# A helical minibinder against hemerythrin

A glutamine on a helical stretch of this Pseudomonadota hemerythrin stood out in the starting model, approached by binder side chains from several directions. Beside it lay a strand and a helix bearing both greasy and polar residues. Every structure and binding outcome here was computed; none was measured.

Target: MTEQVSADERVIDVRQIDPRQRHIVILQLFEHLPASGALQLIADHDPKPLRFQIESKYGGNCLWAYLEEGPDVWRVRLRNVPTREKSNG

Starting binder: NEEEELAAYGVSKKQLKKRRKAAKKAIKKMIKKATKKERKKLKKLLKMIKKDPKIVLIVYQVIKVKPGRLSIRKQIKLLLKIISLVMNQ

Predicted starting complex, target first:
Amino acid sequence: MTEQVSADERVIDVRQIDPRQRHIVILQLFEHLPASGALQLIADHDPKPLRFQIESKYGGNCLWAYLEEGPDVWRVRLRNVPTREKSNG
Amino acid sequence: NEEEELAAYGVSKKQLKKRRKAAKKAIKKMIKKATKKERKKLKKLLKMIKKDPKIVLIVYQVIKVKPGRLSIRKQIKLLLKIISLVMNQ
Repeated sequence: MTEQVSADERVIDVRQIDPRQRHIVILQLFEHLPASGALQLIADHDPKPLRFQIESKYGGNCLWAYLEEGPDVWRVRLRNVPTREKSNG
Repeated sequence: NEEEELAAYGVSKKQLKKRRKAAKKAIKKMIKKATKKERKKLKKLLKMIKKDPKIVLIVYQVIKVKPGRLSIRKQIKLLLKIISLVMNQ
């Protein structure tokens, strides 16, 4: 069994951000991730509206993974997954 | 009421004071490397964090999460972009 936690991954605690401003902050931080970079969110509820917005905007270029699923604490990893370049013409 | 707003976000008055100090320190470092136009905006941000705990919490999360290899210039642009978007919604 492999521990899937990077000590240098960025963690944002969105519980401390006004709900109306959370999506703005999260999306801007995600857009500044390097290729294959990730950030984690800590929330007090399942952030489904954010997930929907991210999947609509980024599709497969953002990998959404639940790391902790409540009931009191939710943790999600967002990974920037660049479009894969095909080799060999 | 600042104390009531802080309680809603799970942040003590002591934590807010510490985070305001950290945010001020980070912004002052950015001012040293900022262009003339950016410096004017960062000084306005310093005024905002003295009075608005919600802005303090946003700035704190942004500086805490800062992506690893972002130059100071990119950090300034990221912070100012987030604040601009937050203030315009």

That glutamine was target Gln16. Each step was compared with the reference, the best design up to that point.

## Helix 4 and the binder's tail

The first swap, p.Gln89Met, replaced the binder's terminal residue, which grazed target Arg20, Gln21 and Ile24. It was predicted to be strongly detrimental to binding. No reliable pose emerged, and such faint original contacts hardly explained the loss.

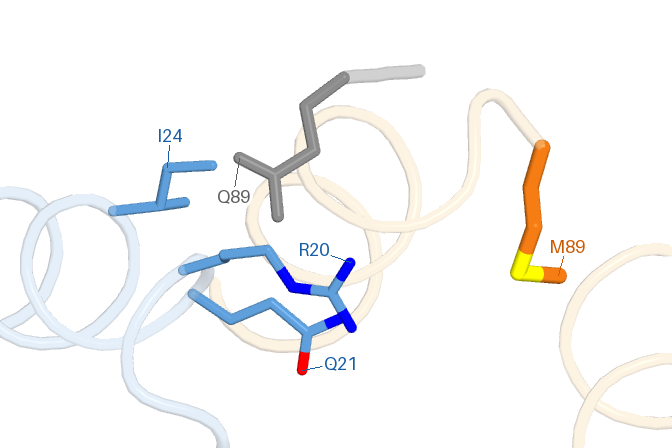
Close-up of p.Gln89Met, laid onto the earlier pose, by target Arg20, Gln21 and Ile24 (old side chain gray, new orange, target blue). Throughout, dashed lines are the polar contacts of just the one model drawn; the discussion ignores those that don't recur across predictions.

Next, p.Ile82His/p.Gln89Glu changed the tail again, along with a helix 4 isoleucine resting on target Gln28. The modelled grip was far worse, and the binder could not be placed confidently. Either a polar ring on the packing face or added charge at the tail may have been responsible.

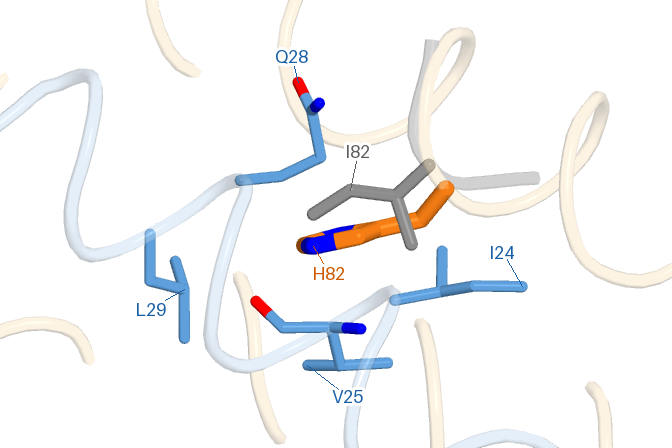
The p.Ile82His swap, laid onto the earlier pose, with target Ile24, Val25, Gln28 and Leu29.

In p.Leu57Thr/p.Leu78Trp, the old leucines lay against target Gln16 (from helix 3) and Gln28 and His32 (from helix 4), respectively. The computed verdict was a large loss, again without a trustworthy pose. Tryptophan may have crowded the target helix, though threonine also favors helices less than leucine does.

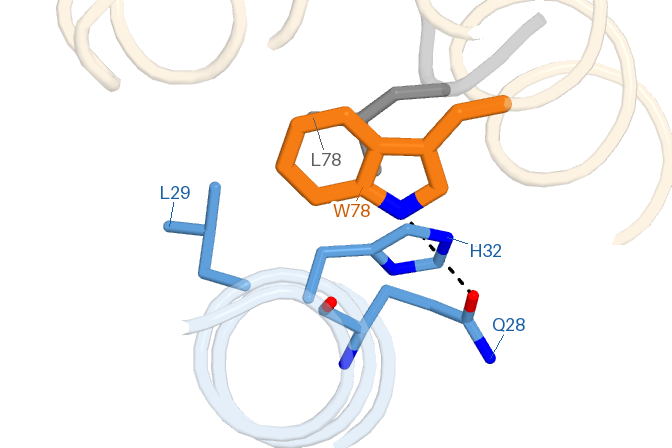
The p.Leu78Trp swap beside target Gln28, Leu29 and His32.

The pair p.Leu57Met/p.Leu85Ile revisited the leucine on target Gln16 and altered another, on target Ile24 and Gln28. Predicted binding fell far below the reference, with no settled pose. Both swaps preserved hydrophobicity, so shape perhaps mattered at one or both positions.

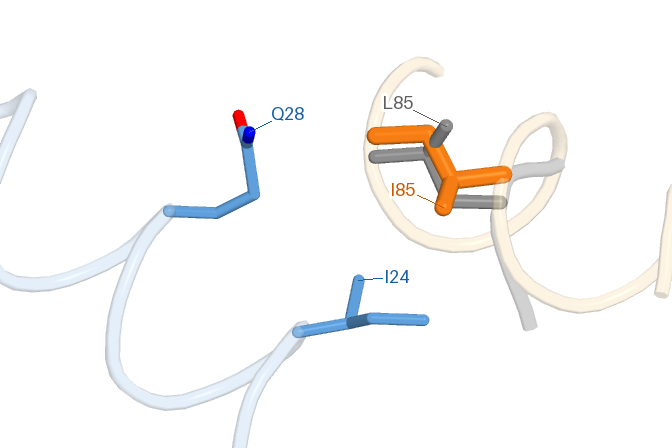
The p.Leu85Ile swap beside target Ile24 and Gln28.

## Across the binding face

In p.Tyr9Gly/p.Lys66Leu, the loop tyrosine had leaned on target Gln16, while the helix 3 lysine hydrogen-bonded through its backbone to target Arg10. This binder was predicted to grip far better and became the reference. Gly9 only brushed Gln16, and Leu66 brushed Arg10 and Leu29, but binder Ile58, Ile82 and Val86 gained packing on target Ile17, Leu29 and Ile24, respectively. Shedding bulk, or a positive charge near Arg10, may have let the helices settle.

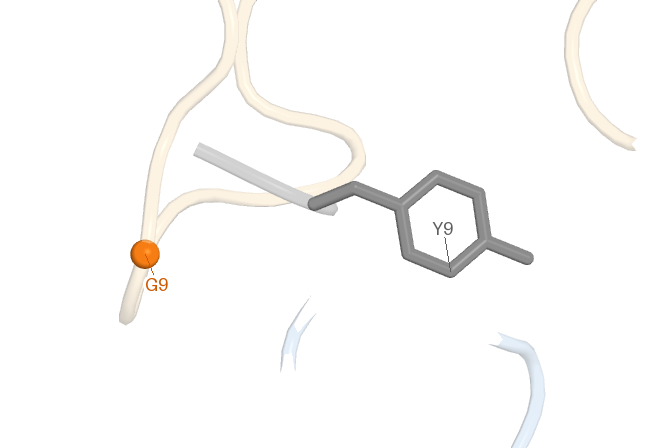
The p.Tyr9Gly swap, with the old binder laid onto the new pose and no target residue close enough to draw.

Then p.Leu85Tyr alone changed the leucine on target Ile24 and Gln28. The modelled result was much worse. Tyrosine kept both partners, but binder Val86 lost target Ile24, suggesting that the ring fitted this spot less well than leucine.

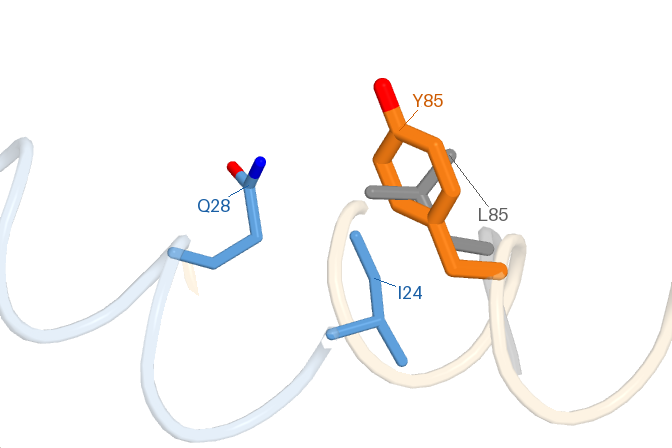
The p.Leu85Tyr swap against target Ile24 and Gln28.

The step p.Leu6Phe/p.Leu78Lys paired a loop residue lacking steady contact with the leucine on target Gln28 and His32. It was likely to be highly detrimental to binding. Phe6 found no steady partner, whereas Lys78 kept both and hydrogen-bonded to Gln28, and binder Leu57 regained target Gln16. The contacts did not explain the loss, though partly burying a charge can be costly.

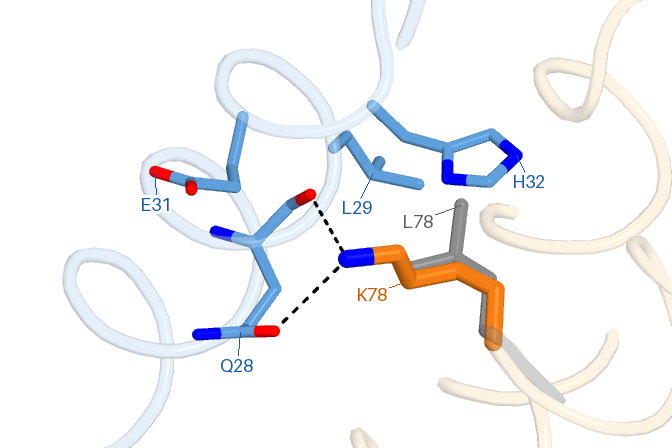
The p.Leu78Lys swap among target Gln28, Leu29, Glu31 and His32.

## The loop after helix 3 and its surroundings

The swap p.Arg69Leu replaced a loop arginine lying on target Pro34. Predicted grip improved, and this became the reference. Leu69 packed on target Arg10 and Leu33, binder Pro67 gained a backbone hydrogen bond to Arg10, and binder Leu57 met target Gln16. Leucine plausibly suited the greasy patch while removing a like charge near Arg10.

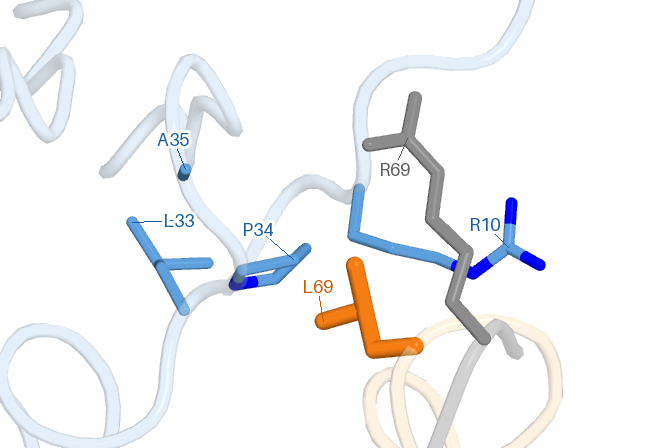
The p.Arg69Leu swap with target Arg10, Leu33, Pro34 and Ala35.

In p.Pro67His/p.Leu78Ile, the proline held that backbone bond, and the leucine touched target Gln28, Leu29 and His32. The computed verdict was beneficial, and both swaps were carried forward. His67 retained the bond, while Ile78 packed only on His32. Binder Val65 gained target Leu39 and Leu66 settled on target Leu29, although binder Ile58 lost target Ile17. Closer packing at the end of helix 3 may explain the gain, which neither swap could claim alone.

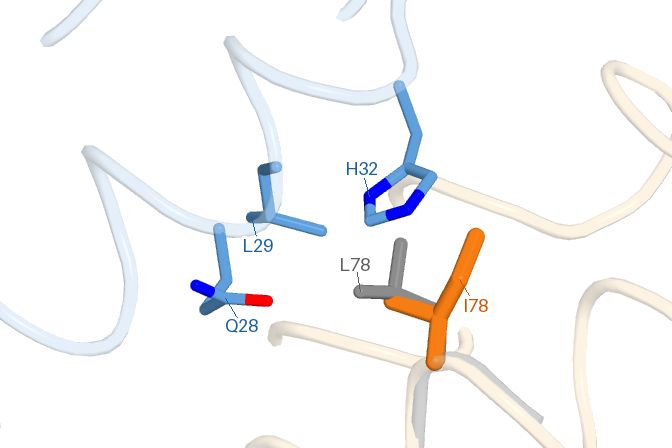
The p.Leu78Ile swap near target Gln28, Leu29 and His32.

## Along helices 3 and 4

On helix 4, p.Lys81Leu replaced a lysine that by now scarcely reached target Gln28. It was likely neutral for binding and was not kept. Leucine packed on Gln28, but covering a polar side chain apparently earned little.

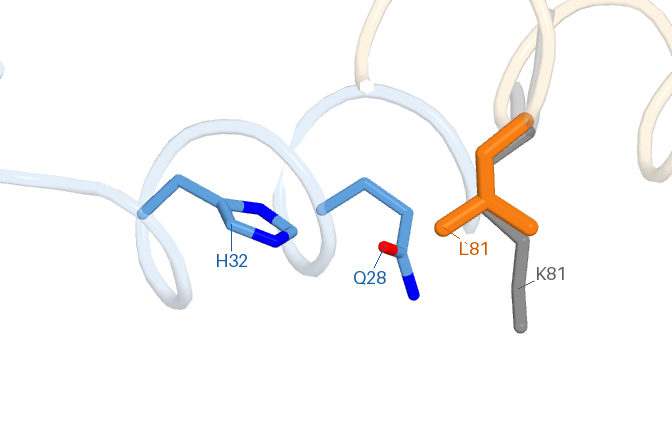
The p.Lys81Leu swap near target Gln28 and His32.

The swap p.Ile58Val shortened the helix 3 residue on target Gln21. Modelled grip was about the same, so the reference stood. Valine packed on target Val25 instead, and binder Val86 regained target Ile24, perhaps an even trade.

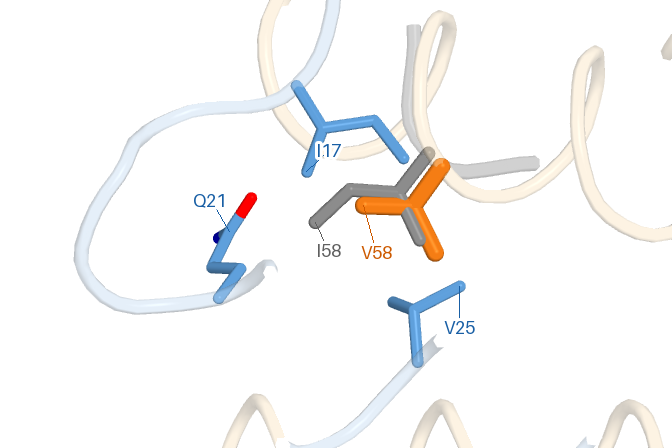
The p.Ile58Val swap with target Ile17, Gln21 and Val25.

Further along, p.Lys64Asn changed a lysine skimming target Arg10 and Val11. The predicted effect was inconsequential, and lysine stayed. Asparagine merely skimmed Arg10, consistent with a peripheral position.

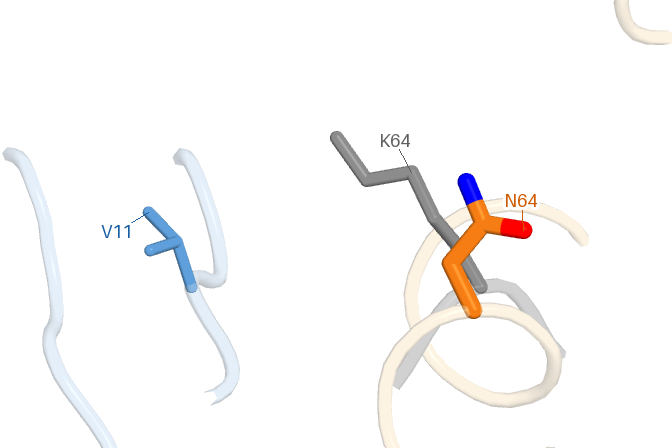
The p.Lys64Asn swap beside target Val11.

In p.Leu66Phe/p.Ile78Leu, the outgoing residues rested on target Leu29 and His32, respectively. Binding was predicted to weaken. Phe66 spread across target Leu29, His32 and Leu33, Leu78 added Gln28, and binder Ile58 and Val62 gained packing. However, binder Gln61 lost its hydrogen bond to the target Asp13 backbone, and binder Val65 left Leu29. The ring may have displaced helix 3, though the return to Leu78 could also have contributed.

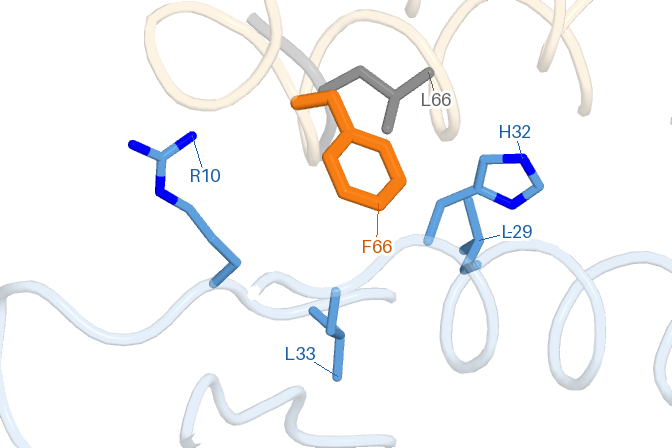
The p.Leu66Phe swap among target Arg10, Leu29, His32 and Leu33.

The pair p.Val65Glu/p.Gln89Tyr changed a valine nestled among target Arg10, Ile12, Leu29 and Leu39, backbone-bonded to Arg10, and the tail glutamine, now on target Ile24. Modelled grip was far worse, with no dependable pose. A carboxylate in that greasy pocket was an obvious suspect, but the tail had already proved sensitive alone.

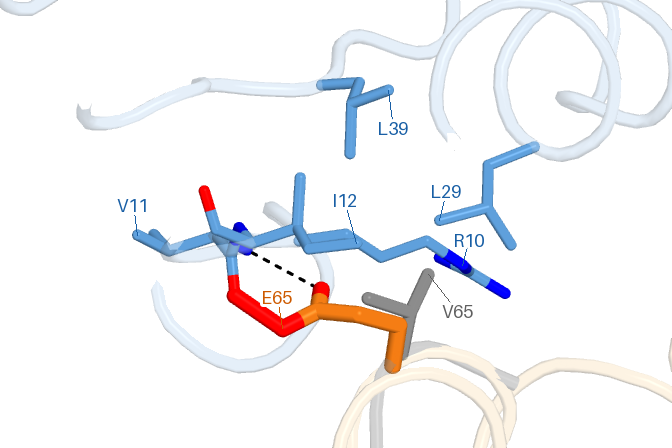
The p.Val65Glu swap with target Arg10, Val11, Ile12, Leu29 and Leu39.

## Around target Gln16

In p.Gly9His/p.Lys64Trp, the glycine had grazed target Arg15 and Gln16, and the lysine target Arg10 and Val11. The computed verdict was detrimental. His9 packed on Gln16, while Trp64 remained marginal. A ring at position 9 may have been unwelcome, echoing the earlier tyrosine, though that position was never changed alone.

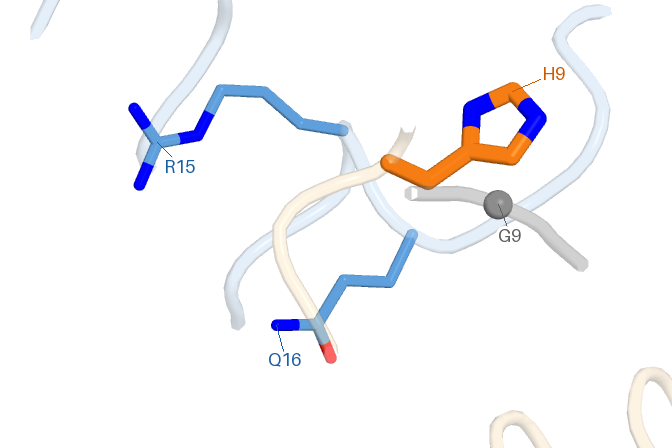
The p.Gly9His swap beside target Arg15 and Gln16.

On helix 1, p.Arg19Pro replaced an arginine hydrogen-bonded to target Gln16. It was predicted to be neutral and was not adopted. Proline made no steady contact, so that bond probably contributed little.

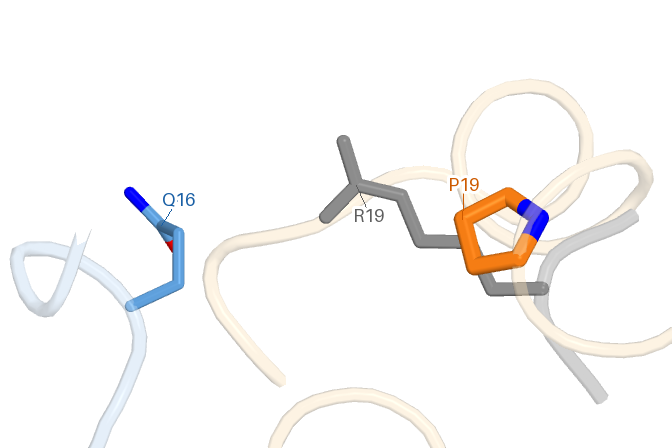
The p.Arg19Pro swap near target Gln16.

## What this surface wants

The best design carried p.Tyr9Gly/p.Lys66Leu/p.Pro67His/p.Arg69Leu/p.Leu78Ile. Its modelled interface was confident, and its predicted binding far better than the start's.

Final binder: NEEEELAAGGVSKKQLKKRRKAAKKAIKKMIKKATKKERKKLKKLLKMIKKDPKIVLIVYQVIKVLHGLLSIRKQIKILLKIISLVMNQ

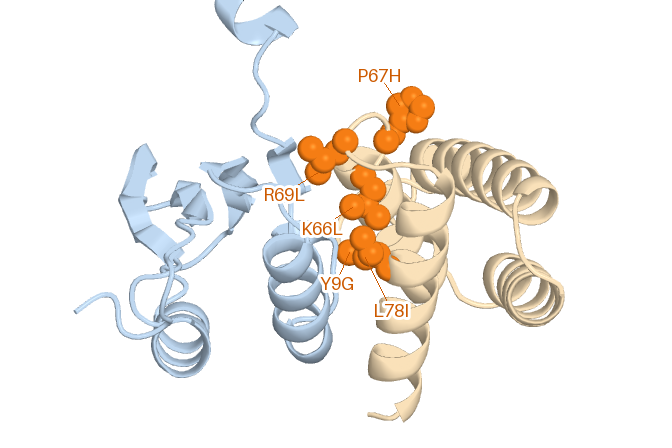
The final complex, target pale blue and binder pale orange, with side chains differing from the start as orange spheres.

The predictions favored aliphatic side chains at binder positions 65, 66 and 69, covering the target patch of Arg10, Ile12, Leu29, Pro34 and Leu39. Binder Ile78, Ile82, Leu85 and Val86 followed the target helix from His32 to Gln21, and position 58 accepted isoleucine or valine. Polar anchoring came from binder Gln61 bonding to target Gln16 and the Asp13 backbone, from the binder backbone at 65 and 67 bonding to target Arg10, and from binder Lys54 pairing with target Asp18, an untested salt bridge.

The models favored keeping binder Gln89 and Leu85, and avoiding arginine at 69. Less certainly, since these swaps came in pairs, they disfavored rings at 9, 66, 78 and 82, charge at 65 and 78, and replacing Leu57. Extra contacts alone did not improve predicted binding when fit was poor.